How can a binder grip a surface where greasy side chains and prolines lie among charges of both signs? This site on a colicin from Pseudomonadota, built mostly from strands and loops, poses that problem: covering nonpolar groups is favorable, but polar groups that lose their water need new partners.

The target sequence: MIFVTGLPDWLVACFRIALLGEIYQNIRAIAVGYSEGSELLIRYYLDREPTDFDRESAEIVITNLEAAITEVRLSKVDVECIYTSDLQRDLPPLSGFIYARREIS

The starting binder, a nanobody: EVQLVESGGGLVQPGGSLRLSCAASGFSLNPWAMSWVRQAPGKGLEWVSYISASGSTTNYADSVKGRFTISRDNSKNTLYLQMNSLRAEDTASYYCARLTYNYDTYDVWGQGTLVTVSS

Predicted starting complex, target first:
């Protein structure tokens, strides 16, 4: 899959709904890759090694997202949780970030 | 500077095993998807294996499936390829390569490590 540059407005709106109540302190940023084939990769950048809690939290967001989407039928949805200490500006954005924690550095 | 350096190649008999390493410097490996790509003498490039940034997804070319295992250790900033049951047709220079963030191409390549499988 090759990700488009930028996220469609309808997808951003769906993520806004899907993420309500689902952001927690360890999430540094969430990047989304979206392809012309309607494939989706949701990537969590975390400030700690991923645990089962982090993976389960991401699955809840997928469930919320799928309930909100009416525009297309997604062909594939993947999740990655990644621990990183890299500067936020250096994190790969895929098609774009949908959440970024305020970080003072 | 951003750099990938492969090691672990050498001469091995058919049926043998080797473990290749790819050390990254100048950047953290952990947010990047990676591949191994090989080039047999006088031939074009052949994709071998892929691993996602988290390591949760791996893919293999049919020619190596079941014999090769890609892995990563982000704490050592290193990518690995375990090669078992080696055959003469596996003889090639092996390169590690970093996918761009939109997965359309590779933007960082190692210089390669030679694997020769011969009796």
């Amino acid at each position: 899959m090759i990700f488009v540059t930028g996220l469609p407005d309808w997808l951003v709106a769906c993520f806004r709904i899907a993420l309500l109540g689902e952001i927690y302190q360890n999430i540094r940023a969430i990047a989304v890759g979206y392809s012309e084939g309607s494939e989706l990769l949701i990537r969590y950048y975390l400030d700690r090694e991923p645990t089962d809690f982090d993976r389960e939290s991401a699955e809840i967001v997928i469930t919320n997202l799928e309930a909100a989407i009416t525009e297309v039928r997604l062909s594939k949805v993947d999740v990655e949780c990644i621990y990183t200490s890299d500067l936020q500006r250096d994190l790969p954005p895929l098609s774009g970030f949908i959440y970024a924690r305020r970080e003072i550095s | 500077e951003v750099q990938l350096v492969e090691s672990g190649g050498g001469l091995v008999q058919p049926g043998g095993s080797l473990r290749l390493s790819c050390a990254a410097s100048g950047f953290s490996l952990n947010p990047w998807a990676m591949s191994w790509v090989r080039q047999a003498p006088g031939k074009g490039l052949e994709w071998v294996s892929y691993i996602s940034a988290s390591g949760s997804t791996t893919n293999y070319a049919d020619s190596v499936k079941g014999r090769f295992t890609i892995s990563r250790d982000n704490s050592k900033n290193t990518l690995y390829l375990q090669m078992n049951s080696l055959r003469a047709e596996d003889t090639a220079s092996y390169y590690c390569a970093r996918l761009t963030y939109n997965y359309d191409t590779y933007d960082v390549w190692g210089q390669g490590t030679l694997v020769t499988v011969s009796s």

Numbering runs sequentially along each chain and follows no antibody scheme. All structures and binding effects here are computed, not measured. Each step mutates the parent sequence, meaning the best design so far.

Q: In CDR3, the binder's third binding loop, what follows from mutating aspartate 104 to asparagine?

A: The variant is expected to be a weaker binder, so the parent sequence stays. Asp104 rests against the target's Ile2, whereas the variant cannot be placed reliably. The two side chains are nearly the same shape, which suggests that the charge matters, though contact with an isoleucine does not explain why.

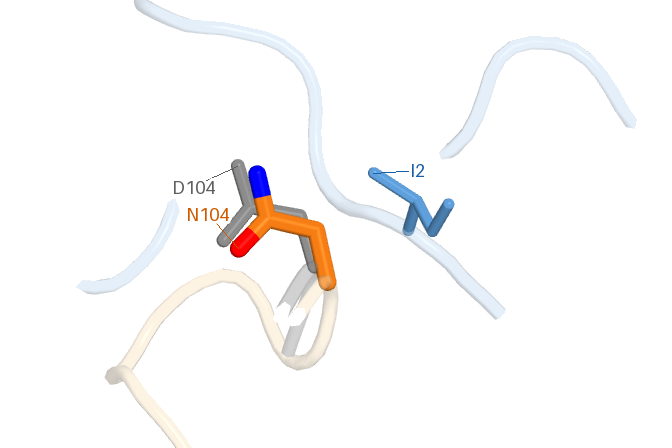
Aspartate 104 to asparagine beside the target's Ile2, with the old side chain gray, the new one orange and the target blue. Here and below, any dashes link polar atoms that lie close in one sampled model; the text counts only contacts that most of the models share.

Q: What happens when CDR3 takes the mutation threonine 100 to serine?

A: A much stronger binder is expected, and Ser100 is carried forward. Neither residue touches the target steadily, and the binder's Ser28 loses its hydrogen bond to the target's Asp86, so the contacts do not explain the gain. Removing a methyl group may help the loop settle.

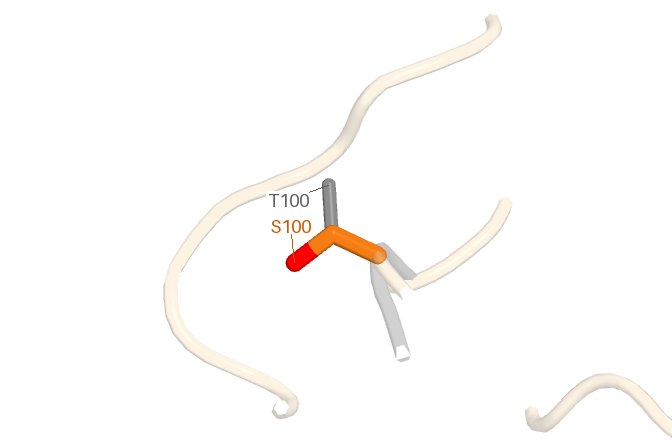
Threonine 100 to serine, with no target residue near enough to draw.

Q: How does tyrosine 103 to arginine, also in CDR3, fare?

A: It is expected to give a much weaker binder and is dropped. Tyr103 lies against the target's Phe3 and hydrogen bonds to its Arg43; with arginine, no dependable binding arrangement emerges. Losing the ring and bringing a positive charge toward Arg43 are both plausible costs.

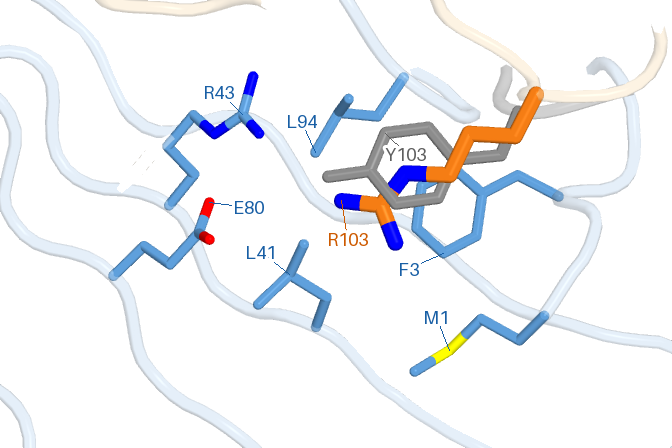
Tyrosine 103 to arginine among target residues including Phe3, Leu41 and Arg43.

Q: What about serine 28 to alanine in CDR1, together with tyrosine 103 to phenylalanine and aspartate 104 to alanine?

A: This combination is expected to be a far weaker binder and is set aside. In the parent sequence, Ser28 grazes the target's Asp86, Tyr103 meets its Phe3 and Arg43, and Asp104 meets its Ile2. Each mutation strips away a polar group, but the variant's placement is uncertain and none can be blamed alone.

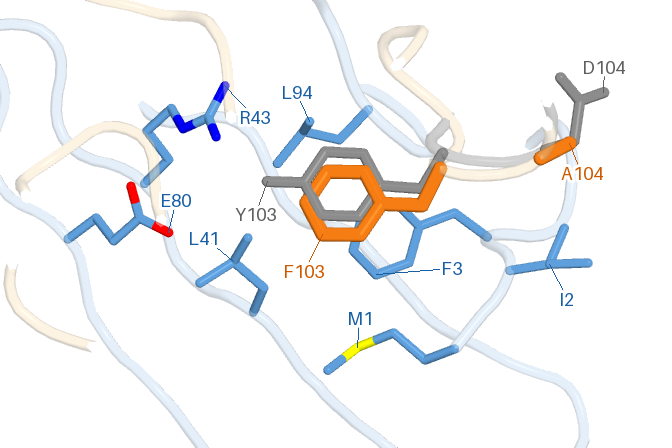
Tyrosine 103 to phenylalanine and aspartate 104 to alanine near the target's Ile2, Phe3 and Arg43.

Q: What comes of combining serine 28 to arginine, serine 54 to alanine in CDR2, and aspartate 104 to tyrosine?

A: The expectation is a much weaker binder, leaving the parent sequence unchanged. The original residues sit by the target's Asp86, Glu80 and Ile2, respectively. Arginine could in principle pair with Asp86, but there is no trustworthy complex to show it. Losing Asp104 is a suspect, given the first step.

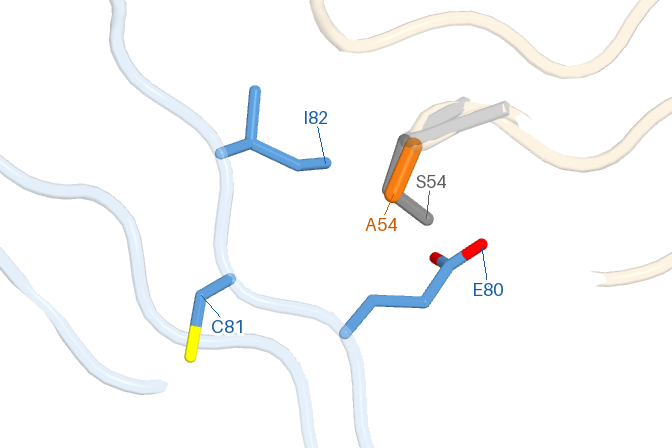
Serine 54 to alanine beside the target's Glu80, Cys81 and Ile82.

Q: Suppose the mutations are serine 28 to histidine, proline 31 to phenylalanine and aspartate 104 to threonine. What then?

A: This too is expected to be a much weaker binder and is discarded. Pro31, in CDR1, touches the target's Pro92 and hydrogen bonds through its backbone to the target's Arg43. The fate of these contacts, and of those at positions 28 and 104, is unclear because the variant finds no convincing fit. Added bulk and lost charge could both contribute.

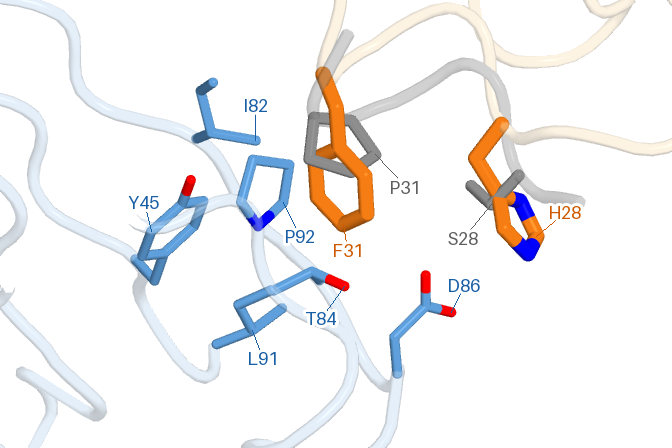
Proline 31 to phenylalanine and serine 28 to histidine near the target's Tyr45, Asp86 and Pro92.

Q: How do proline 31 to leucine, serine 54 to aspartate and, in CDR3, tyrosine 106 to phenylalanine work together?

A: The result is expected to be a stronger binder, and all three enter the parent sequence. Leu31 keeps the backbone bond to Arg43 and the contact with Pro92 while also reaching the target's Tyr45, Thr84, Asp86 and Leu91. Asp54 lies against the target's Glu80 as serine did, now putting like charges close together. Position 106 has no stable contact before or after.

Elsewhere, Ser28 regains its bond to Asp86 and Tyr103 touches the target's Met1. Leucine filling a partly nonpolar hollow is an appealing explanation, but this step does not isolate it.

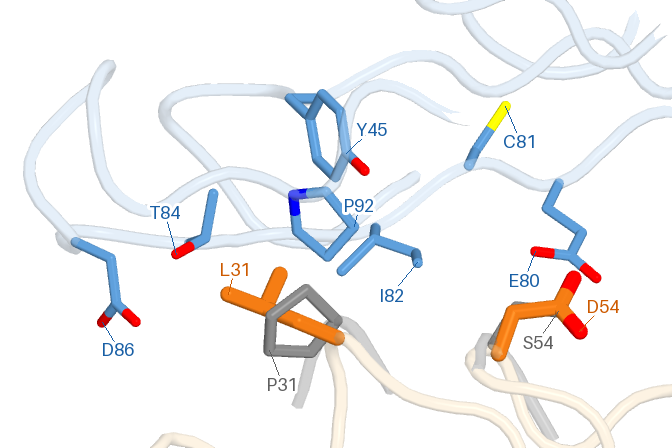
Proline 31 to leucine and serine 54 to aspartate with target residues including Tyr45, Glu80 and Pro92.

Q: What does asparagine 30 to arginine do in CDR1?

A: The variant is expected to bind about as well as the parent sequence and is not adopted. Both residues hydrogen bond to the backbone of the target's Tyr83. Arginine also leans on that residue and forms a salt bridge with the target's Glu49, but the cost of ordering and dehydrating a long side chain may cancel the benefit.

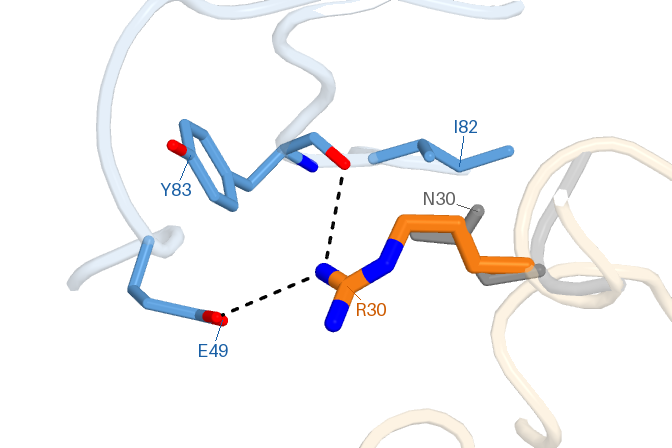
Asparagine 30 to arginine beside the target's Glu49, Ile82 and Tyr83.

Q: Back in CDR3, what is the effect of tyrosine 101 to asparagine?

A: It is expected to make a stronger binder, and Asn101 is kept. Tyrosine lies across the target's Pro92, Pro93 and Leu94. Asparagine gives up Pro92 but adds a hydrogen bond to the Leu94 backbone, and the binder's neighboring Asn102 gains packing against the target's Phe3. A compact, neutral amide seems to suit this loop.

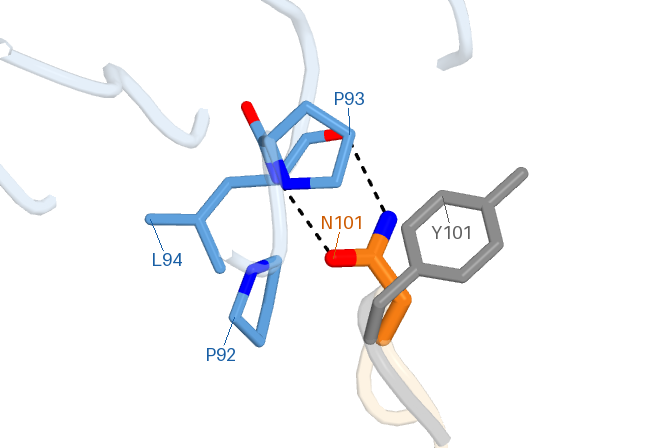
Tyrosine 101 to asparagine against the target's Pro92, Pro93 and Leu94.

Q: And asparagine 101 to aspartate?

A: A far weaker binder is expected, so Asn101 remains. Aspartate still bonds to the backbone of the target's Leu94, while its packing shifts from Pro93 and Leu94 to Pro92 and Pro93. With contacts so similar, the likely penalty is a charge held against nonpolar residues.

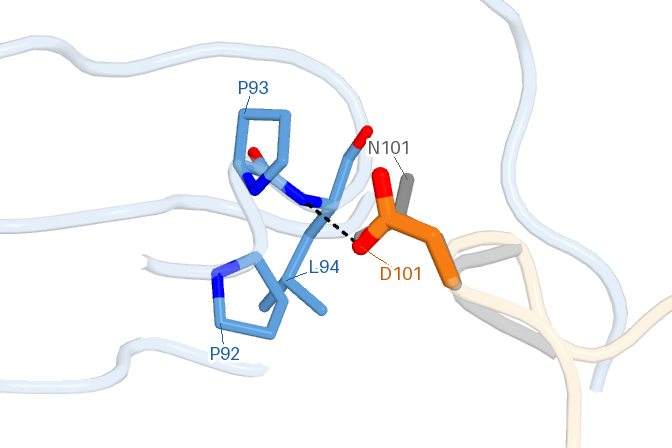
Asparagine 101 to aspartate against the target's Pro92, Pro93 and Leu94.

Q: What does tyrosine 103 to phenylalanine do on its own?

A: Predicted binding is essentially unchanged, and the parent sequence keeps tyrosine. Phenylalanine loses the hydrogen bond to the target's Arg43 but nestles against its Met1, Phe3 and Leu41. The ring appears to matter more than the hydroxyl, or else the packing makes up for the lost bond.

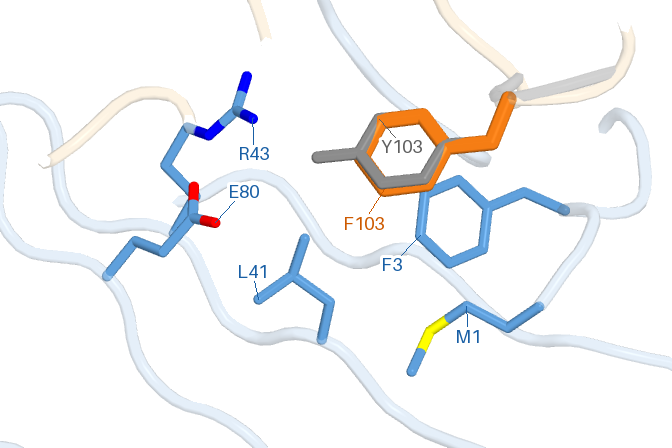
Tyrosine 103 to phenylalanine near the target's Met1, Phe3, Leu41 and Arg43.

Q: How does the design respond to leucine 31 to phenylalanine?

A: It is expected to be a much weaker binder, so Leu31 stays. Phenylalanine retains leucine's contacts and adds the target's Ile82. In CDR3, however, Asn101 loses touch with the target's Pro93, and Tyr103 loses its bond to the target's Arg43. The ring may be too large, disturbing the fit elsewhere.

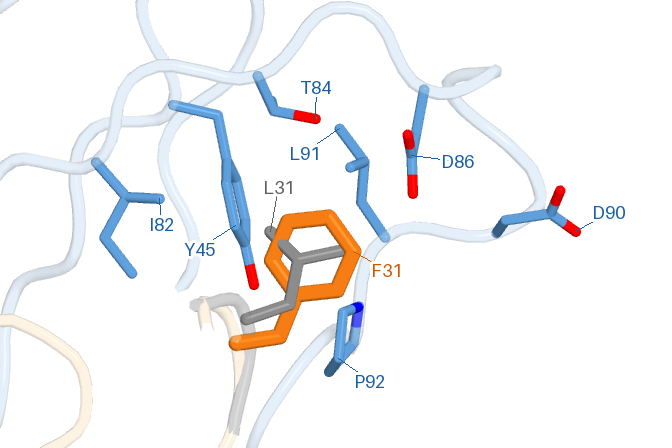
Leucine 31 to phenylalanine among target residues including Tyr45, Ile82, Leu91 and Pro92.

Q: What results from aspartate 54 to glutamate and serine 56 to arginine in CDR2, plus asparagine 102 to arginine in CDR3?

A: The variant is expected to be a comparable binder and is not retained. Like Asp54, Glu54 touches the target's Glu80 and bonds to its Cys81 backbone; it adds packing on Cys81 and Ile82 and a salt bridge with the target's Arg55. Position 56 goes from brushing the target's Val79 to pressing a positive charge against that same Arg55.

Arg102 preserves the backbone pairing with the target's Phe3, trading packing there for hydrogen bonds to the Phe3 backbone and the target's Thr5. Leu31 loses its backbone bond to Arg43. Gains and losses may balance.

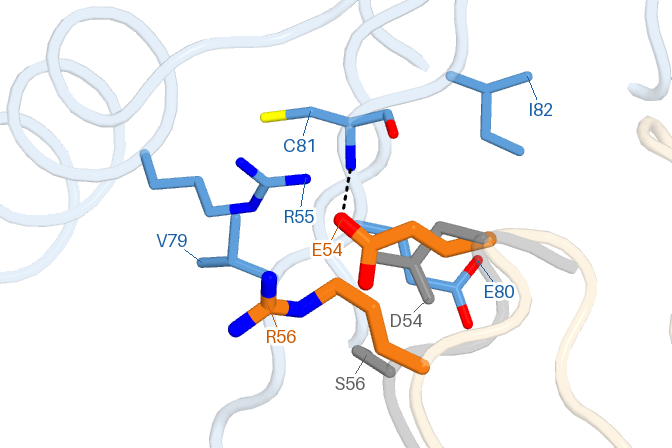
Aspartate 54 to glutamate and serine 56 to arginine near the target's Arg55, Val79, Glu80 and Cys81.

Q: What about aspartate 54 to tyrosine, serine 56 to threonine and aspartate 104 to phenylalanine?

A: Together they are expected to yield a much weaker binder, and none is kept. Rings replace the acids that meet the target's Glu80, Cys81 and Ile2, and a branched residue arrives near its Val79. The new contacts cannot be assigned reliably. The outcome fits a need for Asp104 without proving it.

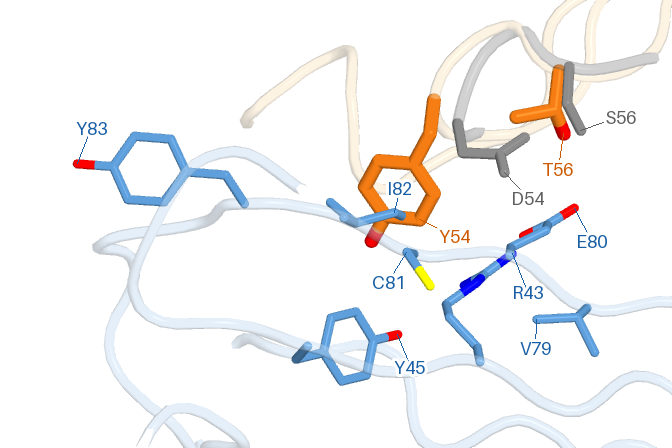
Aspartate 54 to tyrosine and serine 56 to threonine, overlaid on the earlier design's pose near the target's Val79, Glu80 and Cys81.

Q: How does a change in each loop play out: tryptophan 32 to arginine, alanine 53 to proline and asparagine 102 to lysine?

A: A much weaker binder is expected, and the parent sequence stands. Trp32 rests on the target's Pro92, Ala53 skims its Arg43, Glu80 and Ile82, and Asn102 pairs with its Phe3. The variant has no well-defined bound position. New charges beside nonpolar residues, or proline distorting CDR2, could be responsible.

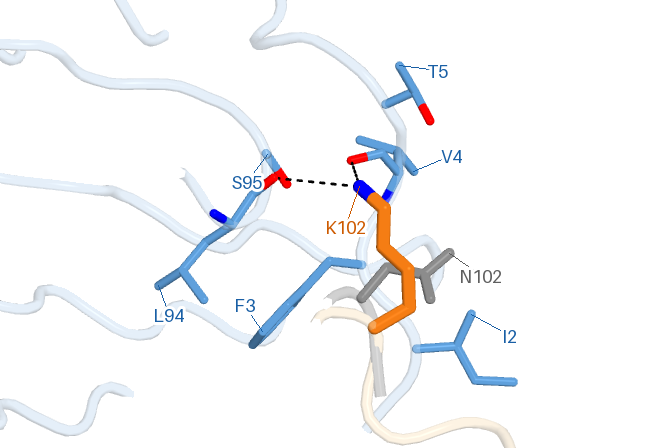
Asparagine 102 to lysine near target residues including Ile2, Phe3 and Thr5.

Q: What follows from leucine 31 to glutamate, with serine 52 to glycine and alanine 53 to glycine in CDR2?

A: The variant is expected to be a far weaker binder and is not carried forward. It sits differently on the target. Glu31 forms a salt bridge with the target's Arg43 but keeps only Pro92 among leucine's packing partners. The glycines lose the light contacts around the target's Glu80. Reduced packing and a floppier loop may outweigh the new charge pair.

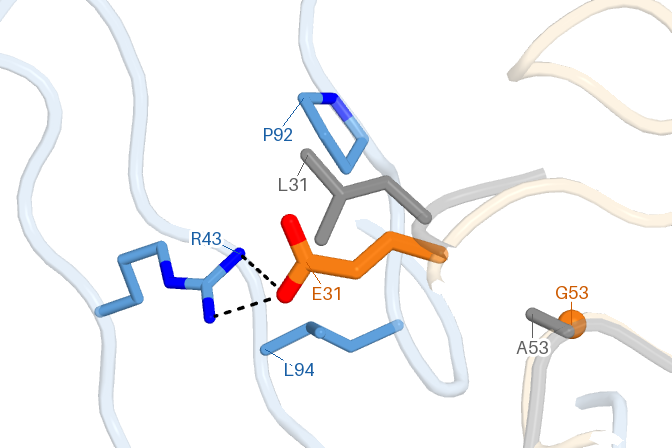
Leucine 31 to glutamate and alanine 53 to glycine near the target's Arg43, Pro92 and Leu94, with the old binder overlaid on the new pose.

The best design overall carries proline 31 to leucine, serine 54 to aspartate, threonine 100 to serine, tyrosine 101 to asparagine and tyrosine 106 to phenylalanine. It is expected to be a much stronger binder than the starting nanobody, and its interface is predicted with confidence.

Its sequence: EVQLVESGGGLVQPGGSLRLSCAASGFSLNLWAMSWVRQAPGKGLEWVSYISADGSTTNYADSVKGRFTISRDNSKNTLYLQMNSLRAEDTASYYCARLSNNYDTFDVWGQGTLVTVSS

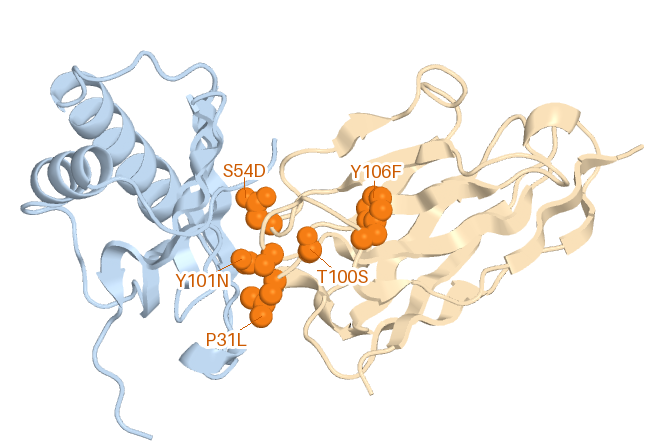
The whole final complex, with the target pale blue, the binder pale orange and side chains that differ from the start as orange spheres.

The predictions favor a binder whose CDR3 spans the target's N-terminal residues and its Pro93 and Leu94. That means serine at 100, a neutral amide at 101, backbone pairing with the target's Phe3 at 102, an aromatic ring at 103 and aspartate at 104. In CDR1, they favor a medium-sized nonpolar residue at 31, flanked by hydrogen bonds from Ser28 and Asn30 and by Trp32 on the target's Pro92. In CDR2, either acid appears acceptable at 54, bonding to the target's Cys81 backbone, though neither is tested alone.

They disfavor replacing Asp104, a bulky ring at 31, a negative charge at 101 and arginine at 103. No variant with an added salt bridge improves predicted binding, so a well-sized fit and hydrogen bonds to the target's backbone look like the better priorities.